Tuning a minibinder against a head-tail connector protein

The target is a head-tail connector protein from Limosilactobacillus.

Target sequence: MKEGLEMATIDEDLASFKAALVLDYITDDDSQLIKGYITTAQSYVQNAVDPAADLTKYPQYRFAYLMLAESWYLNRDVDMEKTPYQVLSCIQQLRGFIGVKP

Starting minibinder: SRVRKSQRLRLIRKDGSEEIFNFSAVEEVPDSEIDESVREFLENVKLFYRFVRHTVLKENPDIKEAIIDSEIEIDGKKLKIKHILKQ

A model of the two together, with the target as the first chain:
Amino acid sequence: MKEGLEMATIDEDLASFKAALVLDYITDDDSQLIKGYITTAQSYVQNAVDPAADLTKYPQYRFAYLMLAESWYLNRDVDMEKTPYQVLSCIQQLRGFIGVKP
Amino acid sequence: SRVRKSQRLRLIRKDGSEEIFNFSAVEEVPDSEIDESVREFLENVKLFYRFVRHTVLKENPDIKEAIIDSEIEIDGKKLKIKHILKQ
Repeated sequence: MKEGLEMATIDEDLASFKAALVLDYITDDDSQLIKGYITTAQSYVQNAVDPAADLTKYPQYRFAYLMLAESWYLNRDVDMEKTPYQVLSCIQQLRGFIGVKP
Repeated sequence: SRVRKSQRLRLIRKDGSEEIFNFSAVEEVPDSEIDESVREFLENVKLFYRFVRHTVLKENPDIKEAIIDSEIEIDGKKLKIKHILKQ
């Protein structure tokens, strides 16, 4: 039974993203774009590990989706969307933490 | 050629405690693409450095030092890069 772990809010994730990118002067439109990358990255990592599992208690989950979102944002004008291997490594580690058995 | 990439992120807090994250990948790369793999590795190291410097450290003011050890190995030949970030 899952209890009580508080997931970072989208607003907290956005603040972290802005700080990481030194985005002191962004518009509401830019904020919505960045929130979209974060939301999509959260779904990507969740689905890659286990769509039903509670990942919120593992620091690797937020590490992975924030790094992935940042990578997508910074590379949005360049082709290739190679997922950083650190994100892939986190996904593998998360699978191990939640007991995805062989 | 066999290409192995790895990073170790060591976060040292002001109270002396440490947290370690390890990341790795292995892939087989055609010989004609090895220079591109090295270039991609270097770009990825820059991306990771930026993420640690601007996201991880900013989110965790209790961390006094982050040490990033990055390595790419191609058929036994290694390139190593170390970054030390303090706040």

All structures and binding outcomes here are computed predictions, not measurements.

1. S6Y+F51H is predicted to stabilize the complex. On the binder's first helix, Phe51 lies against the target's Phe63, Leu66 and Met67. Histidine gives up Met67 but hydrogen bonds to Glu70, which may suit this border between greasy and charged surface. Position 6, on the first strand, only grazes target Tyr85 either way. Neither mutation is tested alone, and both enter the template.

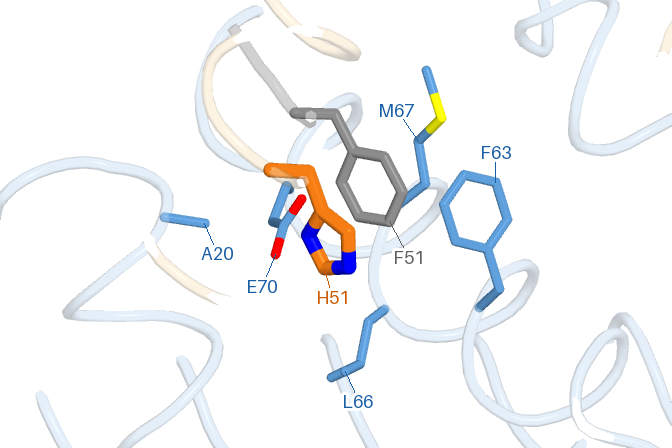
F51H beside target Ala20, Phe63, Leu66, Met67 and Glu70, with the old side chain gray, the new one orange and target residues blue. Throughout, dashed lines are the polar contacts of just the one model drawn; the discussion ignores those that don't recur across predictions.

2. With E59W, predicted affinity falls. The binder's helical Glu59 hydrogen bonds to target Ser16 and forms a salt bridge with Arg62. Tryptophan keeps a bond to Ser16 and lies against Glu12 and Arg62, but the added surface apparently cannot repay the lost charge pairing. Glu59 stays.

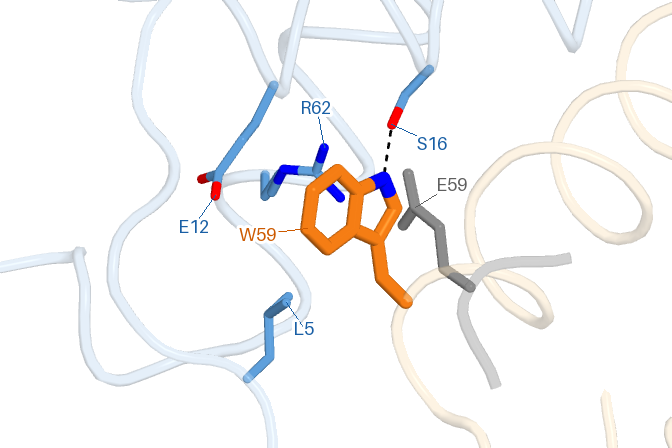
E59W with target Leu5, Glu12, Ser16 and Arg62.

3. F23L+E40K is expected to hurt badly, and the candidate has no reliable placement on the target. In the template, Phe23 on the second strand nestles among target Phe63, Gln86, Ser89 and Cys90, while helical Glu40 sits by target Lys82. Leucine may underfill the first site, and lysine brings like charges together at the second. Either could be responsible.

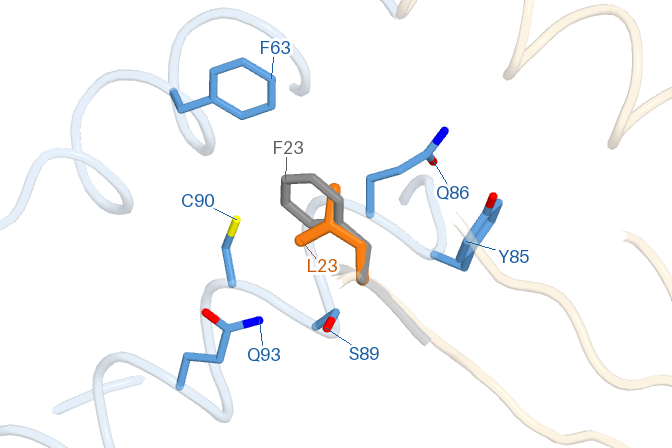
F23L with target Phe63, Tyr85, Gln86, Ser89, Cys90 and Gln93.

4. F21D+F48Y is predicted to destabilize the complex severely, leaving the binding geometry uncertain. The template's Phe21, on the second strand, covers target Pro59 and Gln60, and its helical Phe48 meets Phe63, Met67 and Gln86. Both mutations put polar groups where plain rings sat, and this candidate cannot separate their effects.

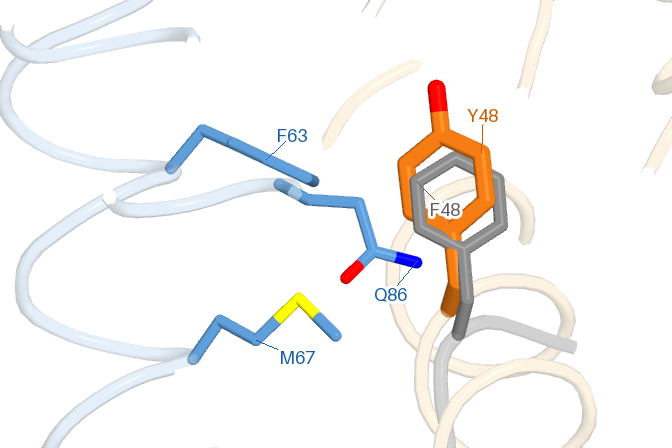
F48Y with target Phe63, Met67 and Gln86.

5. For N22S+F23R, predicted affinity falls steeply, with no trustworthy bound arrangement. The binder's Asn22 reaches target Gln93 through a backbone hydrogen bond, which serine could also make. Arginine at 23 is the likelier problem, since it brings a charge to the site beside target Phe63 and Cys90, though that remains an inference.

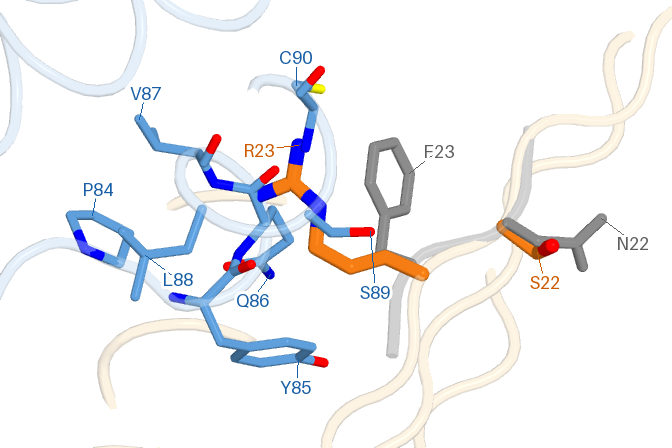
F23R and N22S, overlaid on the template's pose, with target Pro84 through Cys90.

6. H51W is expected to hurt. The binder's His51 touches target Phe63 and Leu66 and bonds to Glu70, whereas tryptophan retains only Phe63. Binder Leu47 also loses target Ser71, and binder Thr55 loses its bond to the Ala20 backbone. The larger ring probably fits poorly enough to disturb its helical neighbors.

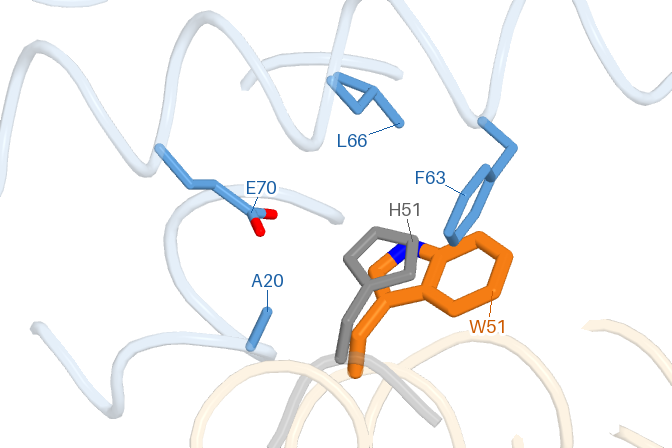
H51W with target Ala20, Phe63, Leu66 and Glu70.

7. F48Y on its own is predicted to destabilize the complex. The binder's ring still meets target Phe63 and Met67 but no longer Gln86, suggesting little room for the added hydroxyl. The penalty is milder than in candidate 4, so F21D probably contributed there.

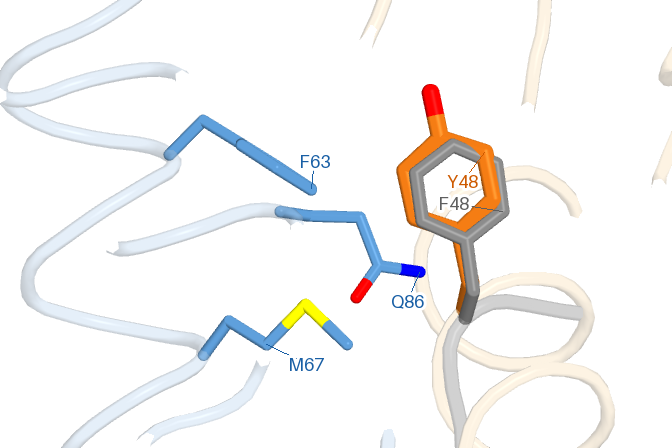
F48Y with target Phe63, Met67 and Gln86.

8. Predicted affinity falls with N22D+H51F. Binder Asp22 preserves the backbone bond to target Gln93. Restoring Phe51 recovers target Met67 but forfeits the Glu70 hydrogen bond, and binder Thr55 again lets go of Ala20. This fits a preference for histidine at 51, although the new charge at 22 could also matter.

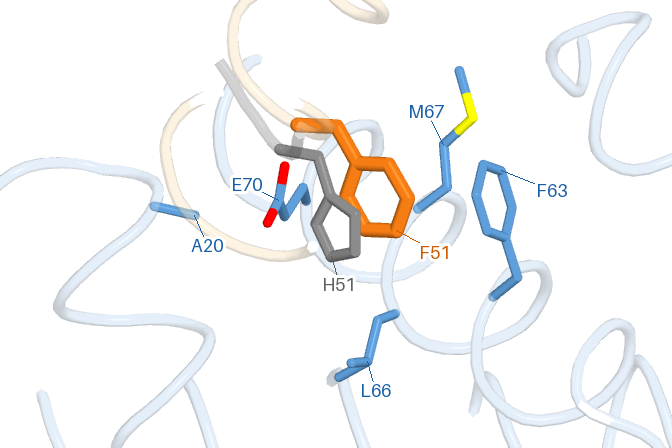
H51F with target Ala20, Phe63, Leu66, Met67 and Glu70.

9. K5V+N22S leaves predicted affinity about level, so the template stands. On the binder's first strand, valine leans on target Tyr85 as lysine does, although binder Ala25 loses touch with that ring. Ser22 keeps the backbone bond to target Gln93. Serine's apparent harmlessness points further toward F23R as the trouble in candidate 5.

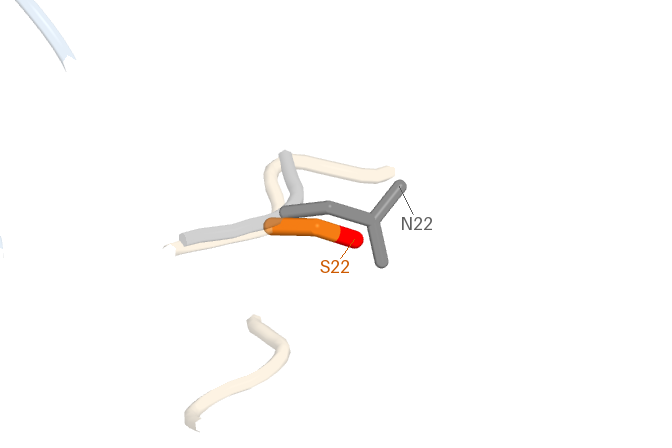
N22S, with no target residue close enough to be drawn.

10. T55K is expected to hurt greatly, and no dependable pose emerges. The binder's helical Thr55 rests on target Ser16 and hydrogen bonds to the backbone of Ser16 and Ala20. A short hydroxyl-bearing side chain suits such close quarters. Lysine is probably too long, and it brings positive charge near target Arg62.

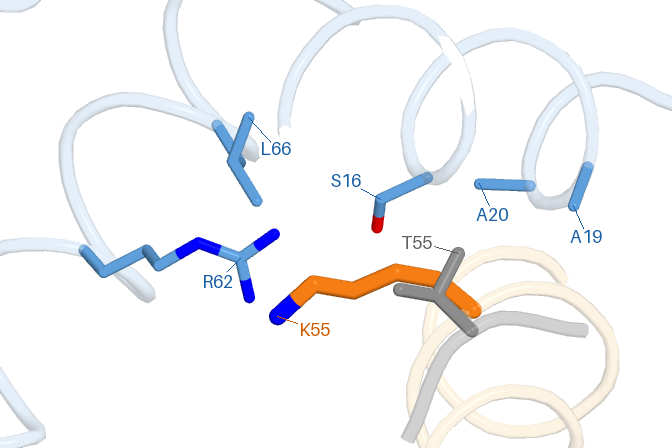
T55K with target Ser16, Ala19, Ala20, Arg62 and Leu66.

11. H54N is predicted to stabilize the complex. On the binder's helix, His54 lies against target Ala19, Ala20 and Val22. Asparagine gives up Val22 but hydrogen bonds to the backbone of both alanines while still touching them. Its amide seems well matched to carbonyls exposed near the end of a target helix. Asn54 joins the template.

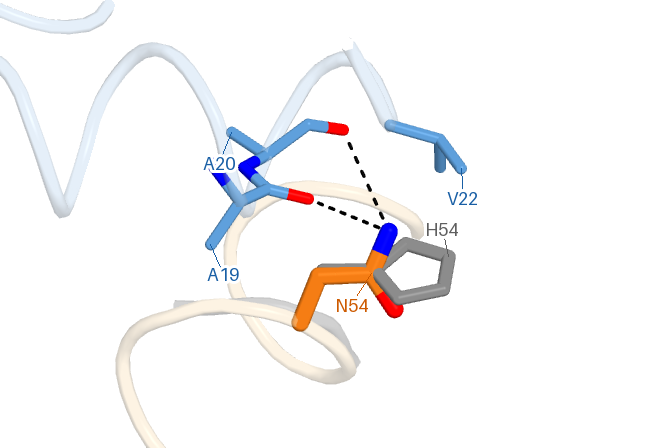
H54N with target Ala19, Ala20 and Val22.

12. With A25P+L47E, predicted affinity falls sharply. Proline on the binder's second strand touches target Tyr85 as alanine does, though it may strain the backbone. Helical Leu47 covers target Met67 and Ser71, whereas glutamate shifts to Leu74, and binder Phe48 loses Met67 too. Trading nonpolar packing for a charge near target Glu70 is a plausible, but unisolated, cause.

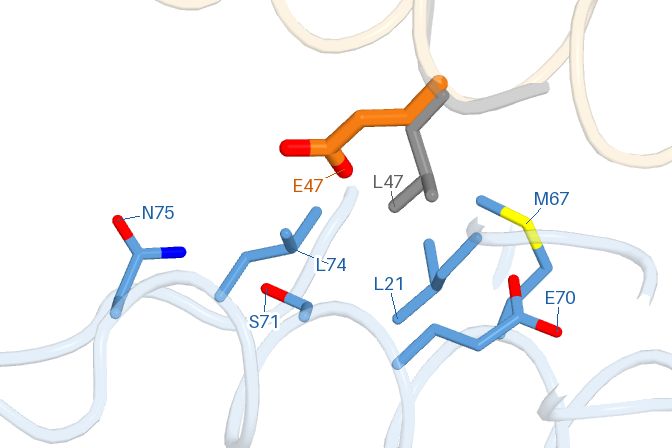
L47E with target Leu21, Met67, Glu70, Ser71, Leu74 and Asn75.

13. A25Q+N44D is expected to help a great deal. Binder Gln25 keeps alanine's contact with target Tyr85. Helical Asn44 touches Tyr85 and bonds to Gln86; aspartate adds contact with Pro84, bonds to the Tyr85 backbone and has a backbone bond with Gln86. Its negative charge may cap the start of that target helix. Elsewhere, binder Tyr6 gains a backbone bond with Tyr85 and binder Arg50 reaches Leu21, while Asn54 releases Ala19. The two mutations share the credit and enter the template.

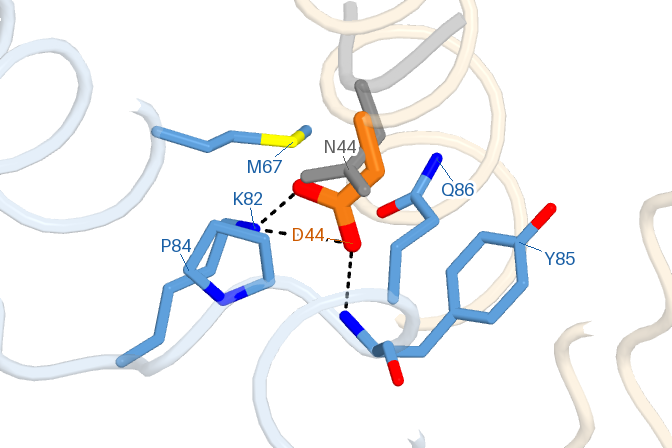
N44D with target Met67, Lys82, Pro84, Tyr85 and Gln86.

14. E40D makes little predicted difference and is not kept. Both acids on the binder's helix touch target Lys82, so side-chain length seems unimportant here. Binder Arg50 slips off target Leu21 at no evident cost.

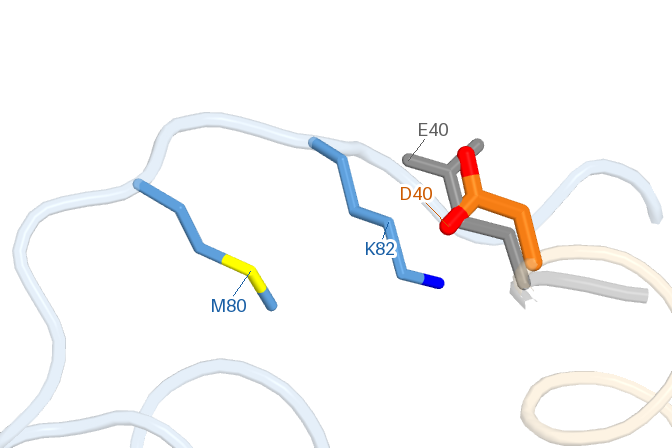
E40D with target Met80 and Lys82.

15. N22D+F48A is expected neither to help nor to hurt, and the template is unchanged. Binder Asp22 maintains the backbone bond to target Gln93. Ala48 loses target Phe63 and only brushes Met67 and Gln86. The contacts do not explain why removing so much packing is tolerated, but extra bulk or polarity may matter more here than empty space.

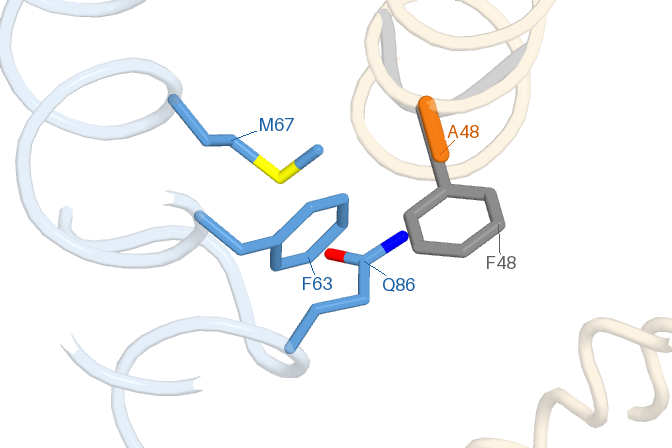
F48A with target Phe63, Met67 and Gln86.

16. Predicted affinity holds steady with Y6T+S24T, and neither mutation is adopted. These binder strand positions form backbone hydrogen bonds with target Tyr85 and Ser89, respectively, before and after. That probably explains the indifference to side chain, and suggests Tyr6 added little in candidate 1.

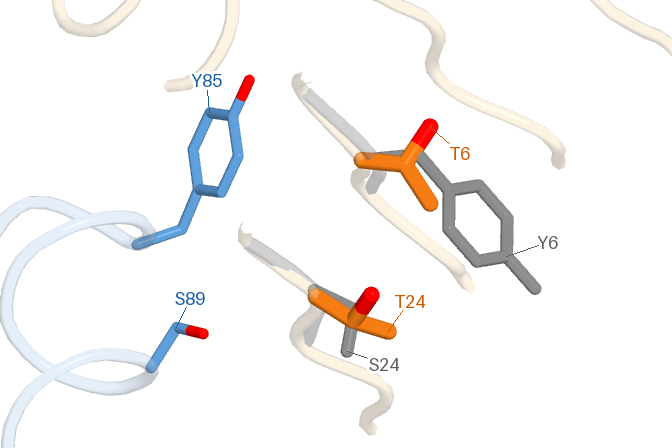
S24T and Y6T with target Tyr85 and Ser89.

17. K5E+F21D is predicted to destabilize the complex strongly. Binder Glu5 still rests on target Tyr85, but Asp21 makes no lasting contact where phenylalanine covered Pro59 and Gln60. Both candidates containing F21D fare very poorly, implicating the lost ring, although the charge reversal at 5 may contribute.

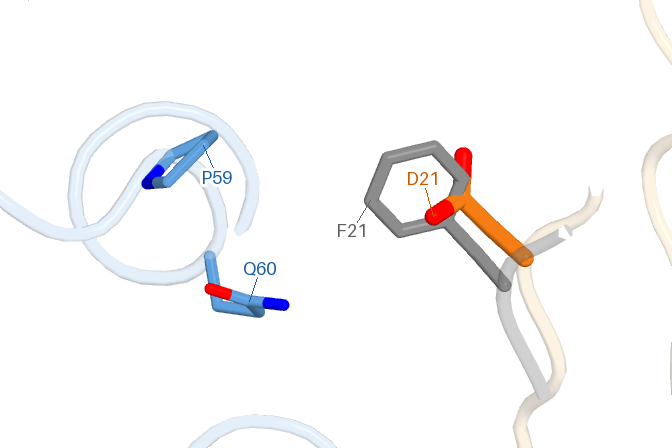
F21D with target Pro59 and Gln60.

The best design is candidate 13, carrying S6Y+A25Q+N44D+F51H+H54N. Its interface is modelled with confidence, and its predicted binding is far better than the starting design's.

Final sequence: SRVRKYQRLRLIRKDGSEEIFNFSQVEEVPDSEIDESVREFLEDVKLFYRHVRNTVLKENPDIKEAIIDSEIEIDGKKLKIKHILKQ

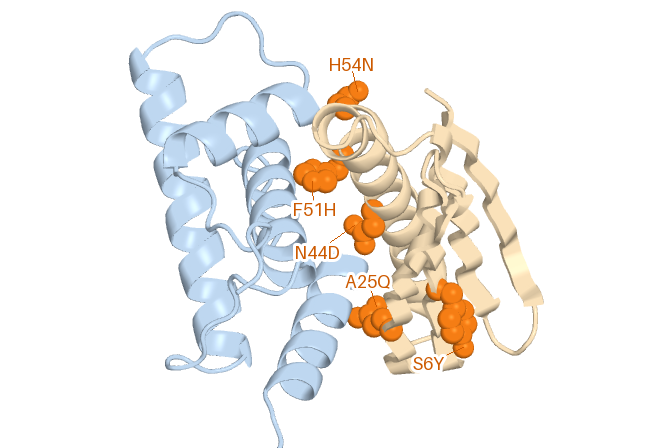
The final complex, with the target pale blue, the binder pale orange and side chains that differ from the start as orange spheres.

For this target, the predictions favor nonpolar packing bordered by well-placed polar groups. The binder's aromatic Phe21 covers target Pro59 and Gln60, Phe23 fills the site by Phe63 and Cys90, and Leu47 covers Met67. Candidates that put a charge at any of these positions fare much worse, though always alongside another mutation.

Along the binder's helix, the favored polar residues are Asp44 (tested with Gln25) by the target's Tyr85 backbone, His51 for Glu70, Asn54 and Thr55 for the backbone around Ala20, and Glu59 for Arg62. Binder positions 6, 22 and 24 bond through the backbone and appear flexible, and either acid serves at 40. The predictions argue against tyrosine at 48, tryptophan at 51 or 59, and lysine at 55.